Mutating a minibinder against a Knr4/Smi1-like domain-containing protein

The target is a Knr4/Smi1-like domain-containing protein: MVLIERVGEMRDIWDDGYSQSKKLTEEMVKDAEKKLGVKLPKSYIELCKMQNGGSLKYCDYPTPVPTNWADDHVNLPEIYGIGKEGILSSDYYIEEWELPKDIVLLCGEGHWWVAFDYRNTKDNPPVIYMDLEWGTDTLIFELAPDFETLVNGLFIYEDEK

The starting design is a minibinder of 85 residues: HEGETEEERERRLRRKRQKVQPIQKIQQQAARLAAAGPDGRQTPKGRVLRKTLDQNIELLRKLMDPEDADFDIDEFVRDAERQIQ

Predicted starting complex, target first:
């Protein structure tokens, strides 16, 4: 079986209808890695070469536990690109929403976030989901073991009724 | 704010900054729902967009400080809903 939508190495998950960050350059990747103190996943860089961030056409991902969104899946409407208006805003949001240190944010809306989890590695991190319900504790769990797995697992959830 | 501790001031200022993102998201989501039209709102993607909008409105209401009268959230929400129609 061949992955028909993957002429290159990455599944094309970008939704055409949305505004773009700046087109990705090698200098932007080097700058981001230096500022963040991590190595960005090759799969993420390749996806951002196709389009440097934006909305997704497959927005849903299965979860092993319920969240405020649903019992068995969450919704990821976009992936941040490499740049000031994308992953380089991570430190700002981490401070403002009191998120764990040593993560890089991929998307979120204040009360939930998706991130690269660099807490135990500097290279090829798992992807985590954080649910910040108003209450005592943030729910944090691994969504996928790496970014490529996340991208390949995105789907469109259909209500059965 | 007179009589407020430094910790109370930091929390208040953080809440003000935290409102920026849900305000921007609500505006974006309302514009997208308006552009989608009645048929587009009934698709799975349109229903997800509506659910996300509702959750951001709920977050924004939770972040509101009763003593901060500069922002009329009810009018903001009504304007967003009107735009969708």

The site on the target mixes acidic side chains with tryptophans, many of them in loops. The binder's first helix runs past target residues Glu96, Trp97, Glu98, Glu109 and Glu78, while its third helix meets Asp15, Trp69, Glu109 and His111. Every structure described here, and every gain, loss or lack of change in affinity, is computed rather than measured. Each trial mutates the baseline, meaning the best design so far, and is compared with it.

The first trial changes binder Asn56 to His, which would seem to leave predicted affinity where it was. Asn56, in the third helix, hydrogen bonds to target Glu109. Histidine keeps that bond and rests its ring against the glutamate, but a salt bridge between binder Lys25 and target Glu78 disappears. The gain and the loss may offset each other, and the starting design remains the baseline.

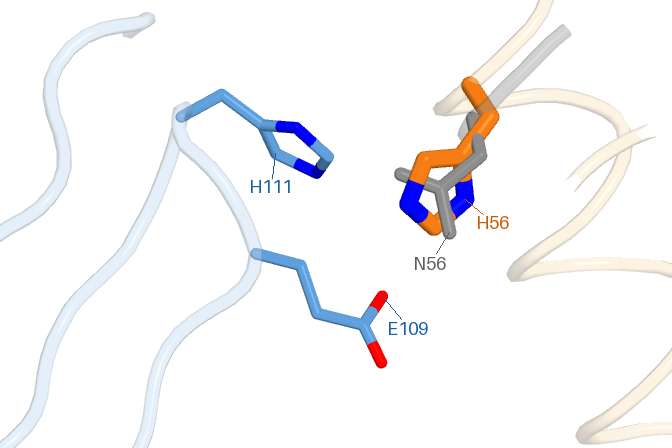
Binder Asn56 to His, with the old side chain in gray, the new one in orange, and target Glu109 and His111 in blue. The close-ups each come from a single predicted structure, whose polar contacts are dashed; the text follows the consensus of the predictions, so the two can differ.

Mutate Lys51 to Glu, and the binder is predicted to bind less readily. This third-helix lysine lies against target Trp69 and hydrogen bonds to its backbone. The variant has no reliably modelled position on the target, so its contacts are unknown. Glutamate cannot donate that hydrogen bond and brings negative charge to an acidic site, either of which could explain the decline. Lys51 stays.

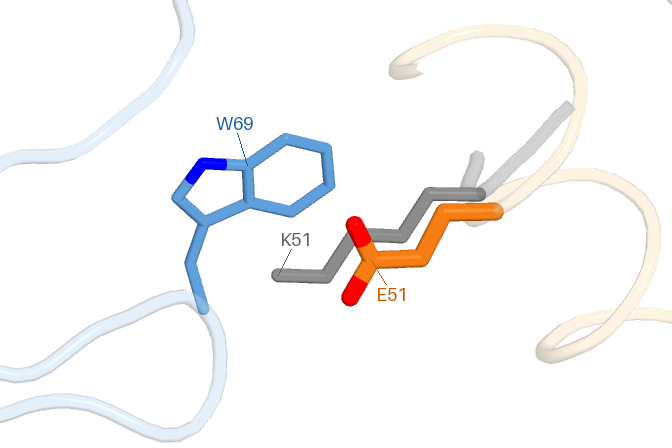
Binder Lys51 to Glu beside target Trp69, with the variant laid onto the baseline's pose.

After Gln18 to Asn, in the binder's first helix, computed affinity is about the same. Both amides hydrogen bond to the backbone of target Glu96 and sit against Trp97. Shortening the side chain by one carbon appears to cost little and add nothing, so the baseline is unchanged.

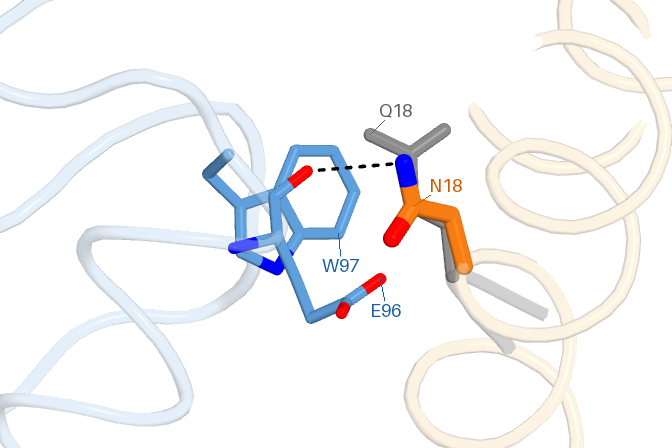
Binder Gln18 to Asn, near target Glu96 and Trp97.

It would seem that binder Lys51 to Ile leaves predicted affinity lower. Isoleucine is hydrophobic and might in principle suit target Trp69, but it is short, branched and unable to supply lysine's side-chain hydrogen bond. No dependable arrangement of the complex emerges, and the mutation is dropped. Because isoleucine is neutral, charge repulsion alone cannot account for both results at this position.

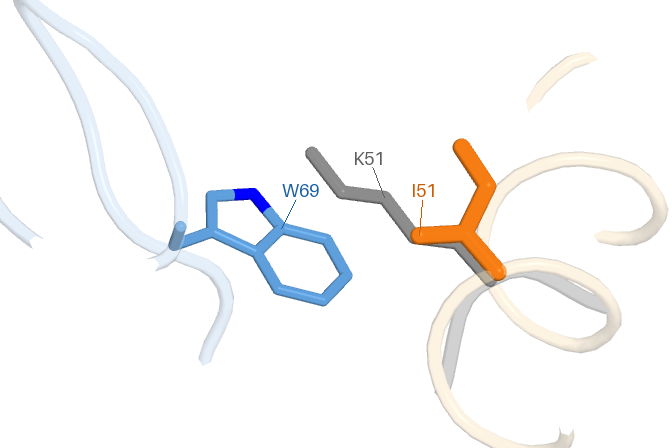
Binder Lys51 to Ile, superimposed on the baseline's pose next to target Trp69.

Change Arg32 to Tyr together with Lys45 to Val, and the binder is expected to bind less readily. Arg32, in the first helix, only grazes target Ser55. Lys45, in the third, forms a salt bridge with target Asp15 and hydrogen bonds to the backbone of Leu56, and valine's side chain can do neither. That is a plausible cause, but the variant's placement is uncertain and neither mutation is tested alone. Neither is kept.

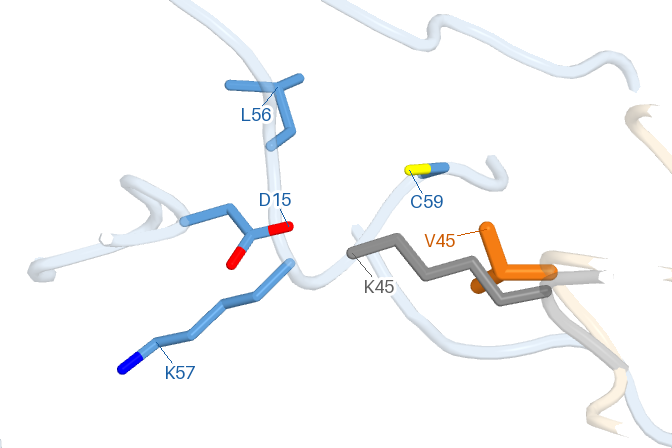
Binder Lys45 to Val, overlaid on the baseline's pose among target Asp15, Leu56, Lys57 and Cys59.

After binder Arg32 to Phe and Asn56 to His, modelled affinity is essentially unchanged. Phe32 finds no lasting contact with the target. His56 again bonds to and leans on target Glu109, and the bridge from binder Lys25 to target Glu78 is again lost. The resemblance to His56 alone suggests that Arg32 contributes little. The starting design is still the baseline.

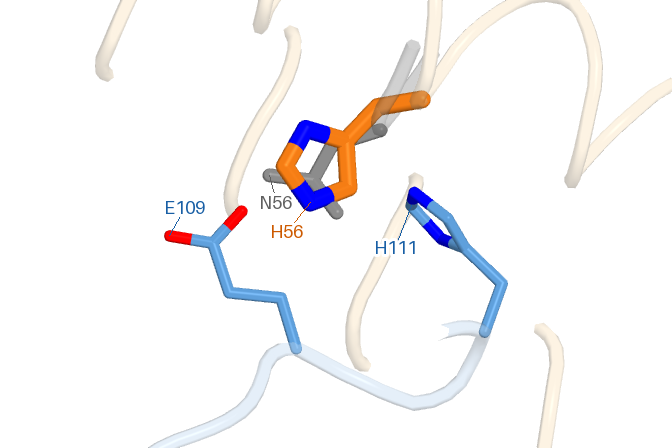
Binder Asn56 to His in the double mutant, with target Glu109 and His111.

It would seem that binder Gln18 to Arg leaves predicted affinity far higher. Arginine preserves the hydrogen bond to the backbone of target Glu96 and the packing against Trp97, and it adds a salt bridge with Glu98. Glutamine and asparagine make only the former contacts, so the likely advantage is a positive charge on a side chain long enough to reach the acid. Arg18 enters the baseline.

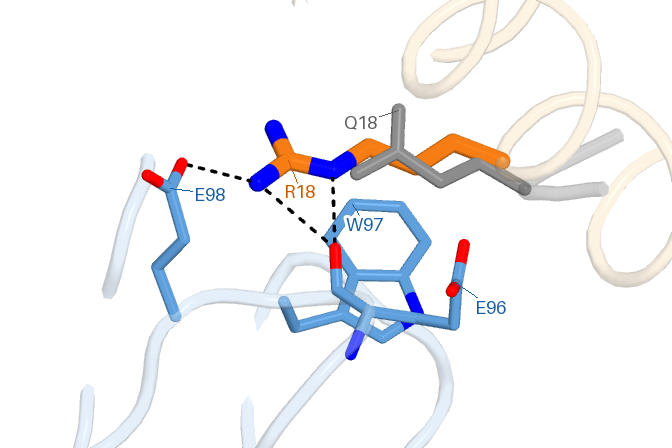
Binder Gln18 to Arg, with target Glu96, Trp97 and Glu98.

Combine Lys51 to Ile with Leu63 to Trp, and the binder is predicted to bind far less readily than the new baseline. Lysine's hydrogen bond to target Trp69 is removed again, while Leu63, which just brushes target Trp97 from the third helix, becomes much bulkier. The complex cannot be modelled with confidence. Ile51 is already unfavorable on its own, so Trp63's share of the decline is unclear. Both are discarded.

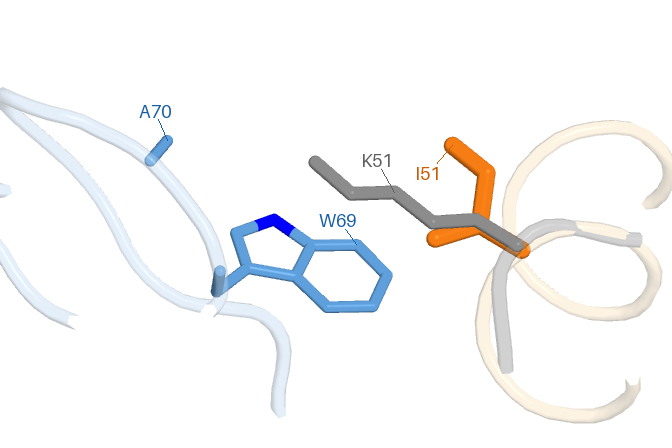
Binder Lys51 to Ile, near target Trp69 and Ala70.

After Pro22 to Met, in the binder's first helix, computed affinity is lower. Proline has no persistent target contact, and methionine only skims target Glu109. Elsewhere, binder Arg14, Lys25 and Asn56 gain contacts with target Glu96, Glu109 and His111, respectively, while binder Gln21 loses its packing against Glu109 and binder Leu59 loses its packing against Trp97. These mixed shifts do not clearly explain the result. Pro22 stays, although methionine usually suits a helix better.

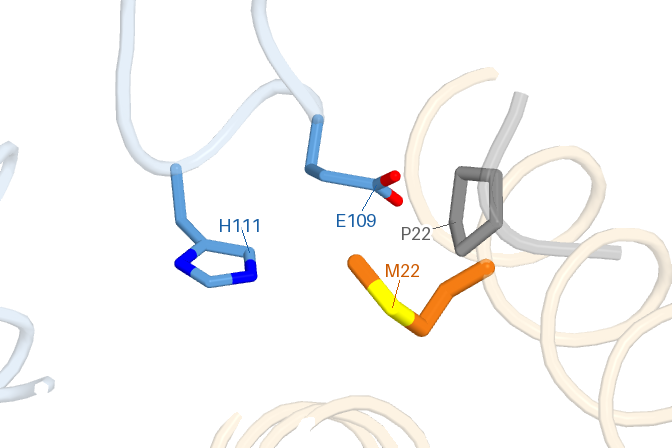
Binder Pro22 to Met, with target Glu109 and His111.

Binder Val48 to Ser would seem to leave predicted affinity higher. Valine, in the third helix, nestles against target Trp69 and Asn75. Serine retains only the Trp69 contact, and a salt bridge from binder Arg14 to target Glu95 also goes. The contacts do not account for the gain, though a small polar side chain may be more at ease beside Asn75. Ser48 joins Arg18 in the baseline.

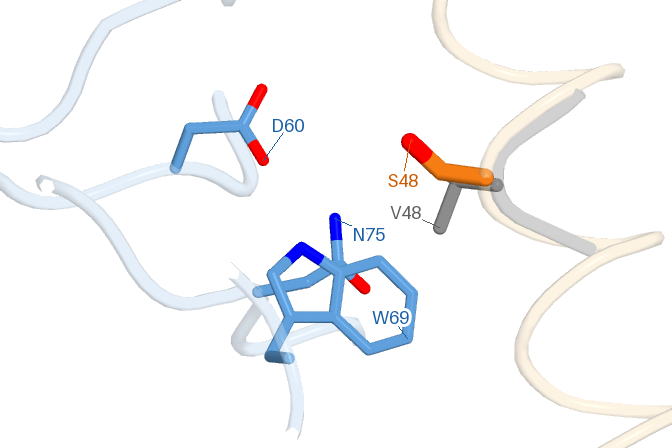
Binder Val48 to Ser, among target Asp60, Trp69 and Asn75.

Mutate Arg17 to Ala and Gln29 to Ser, both in the first helix, and the binder is expected to bind less readily. Arg17 lies along target Glu96 and forms a salt bridge with it, whereas alanine hardly reaches Glu96 or Tyr92. Ser29 loses glutamine's hydrogen bond to target Glu109. New contacts from binder Arg14 to target Glu96 and from binder Ser48 to target Asn75 apparently fail to compensate. Either shortening could be responsible, and neither is carried forward.

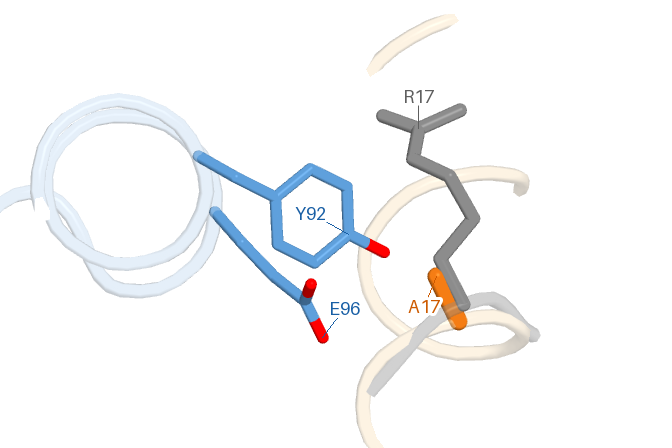
Binder Arg17 to Ala, beside target Tyr92 and Glu96.

After Gln21 to Tyr, in the binder's first helix, modelled affinity is lower. Glutamine hydrogen bonds to the backbone of target Gly108 and rests on Glu109. Tyrosine does the same and also presses against Tyr93, Trp97 and Gly110. Meanwhile, binder Thr52 gains packing against target Glu109, and binder Gln55 loses it against target His111. The ring may crowd the site, but the contacts give no clear cause. Touching more of the target need not improve a design, and Gln21 stays.

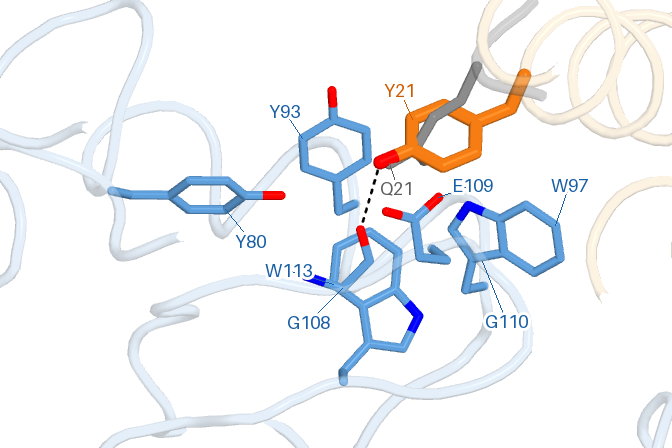
Binder Gln21 to Tyr, with target residues including Tyr93, Trp97, Gly108, Glu109 and Gly110.

It would seem that Thr52 to Ser with Leu59 to Phe, both in the binder's third helix, leaves predicted affinity higher. Thr52 makes only glancing contacts, while serine settles against target Trp69 and hydrogen bonds to Glu109. Phe59 keeps leucine's packing against target Trp97 and His111 and extends it to Gly110 and Glu133. Binder Arg18 and Gln21 also gain packing, against target Glu96 and Trp113 respectively, though binder Gln55 parts from His111. The smaller hydroxyl residue and the broader ring may both improve the fit, but their effects cannot be separated. Both enter the baseline.

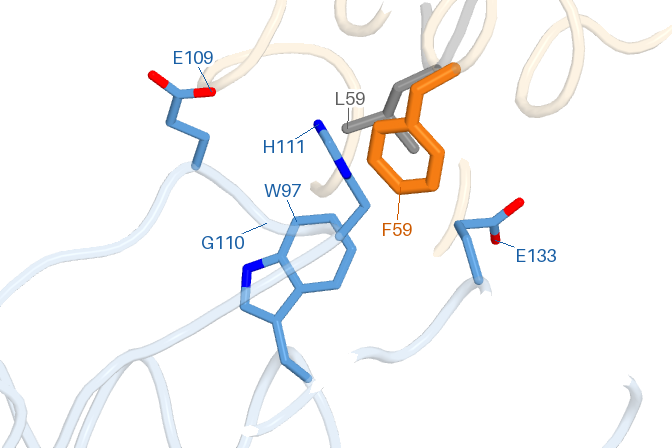
Binder Leu59 to Phe, with target Trp97, Glu109, Gly110, His111 and Glu133.

Pair Gln55 to Trp with Phe59 to Ser, and the binder is predicted to bind much as before. Gln55, in the third helix, touches target Trp69 and hydrogen bonds to the backbone of Asn68. Tryptophan spreads over Asn68, Trp69, His111, Trp112 and Asp131, and bonds to Glu133 instead. Ser59 gives up most of phenylalanine's packing but hydrogen bonds to target His111 and Glu133. Bulk added at one position may make up for bulk removed a helical turn away. The baseline stands.

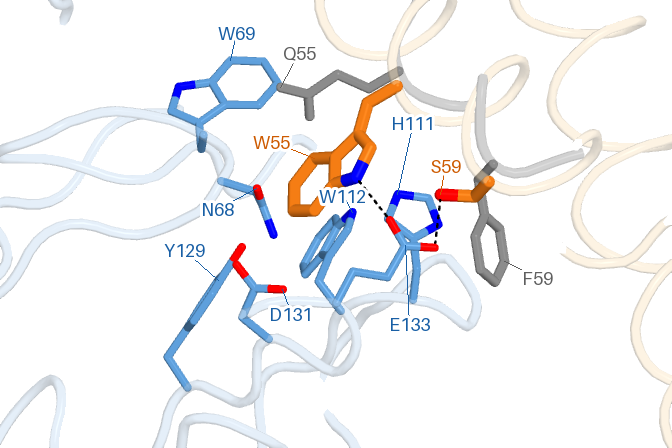
Binder Gln55 to Trp and Phe59 to Ser, with target residues including Asn68, Trp69, His111, Trp112 and Glu133.

After binder Lys51 to Arg, computed affinity is about the same. Arginine reproduces lysine's packing against target Trp69 and its hydrogen bond to that backbone. Set beside glutamate and isoleucine, this suggests that the position needs a long, positively charged hydrogen bond donor. Lys51 is retained.

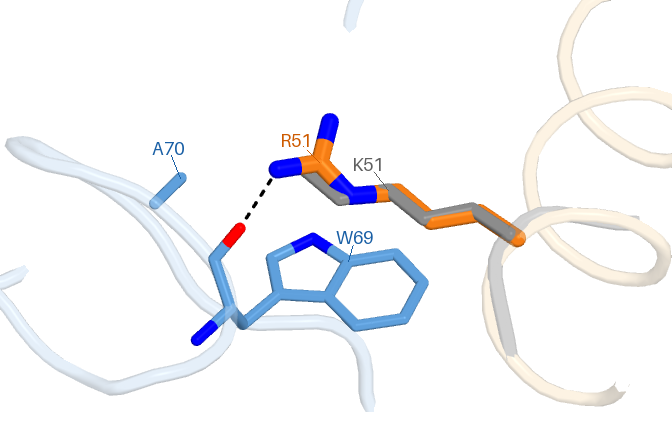
Binder Lys51 to Arg, beside target Trp69 and Ala70.

The best design overall carries Gln18 to Arg, Val48 to Ser, Thr52 to Ser and Leu59 to Phe. Its predicted affinity is far higher than that of the starting design, and its interface is modelled with confidence.

Its sequence is: HEGETEEERERRLRRKRRKVQPIQKIQQQAARLAAAGPDGRQTPKGRSLRKSLDQNIEFLRKLMDPEDADFDIDEFVRDAERQIQ

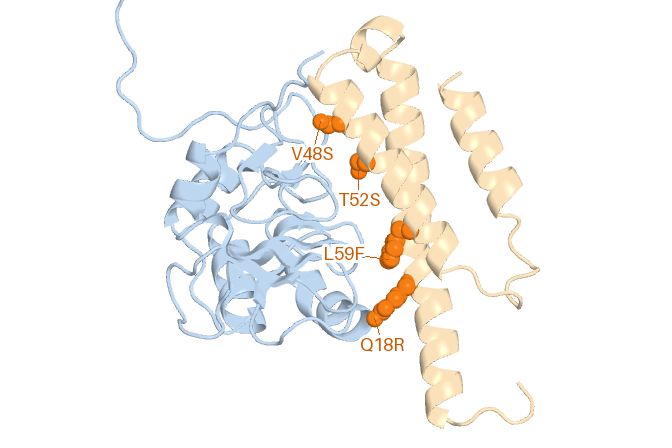
The whole final complex, with the target in pale blue, the binder in pale orange, and the side chains that differ from the start as orange spheres.

Against this target, the predictions favor long, positively charged side chains facing the acids. Binder Arg17 pairs with target Glu96, Arg18 with Glu98, Lys25 with Glu78, Lys45 with Asp15 and Lys62 with Glu133, and the evidence is clearest for Arg18. Around target Trp69, they favor lysine or arginine at binder position 51 and serine over valine at 48. Binder Ser52 and Phe59 are favored as a pair, offering a hydrogen bond to target Glu109 and a ring against Trp97 and His111, although tryptophan at binder position 55 with serine at 59 does about as well.

The binder changes that the predictions advise against are glutamate or isoleucine at 51, tyrosine for Gln21, methionine for Pro22, shortening Arg17 and Gln29 together, and combining Tyr32 with Val45. Overall, they favor keeping the hydrogen bonds to the target's backbone, matching its negative charge, and fitting side-chain size to each position.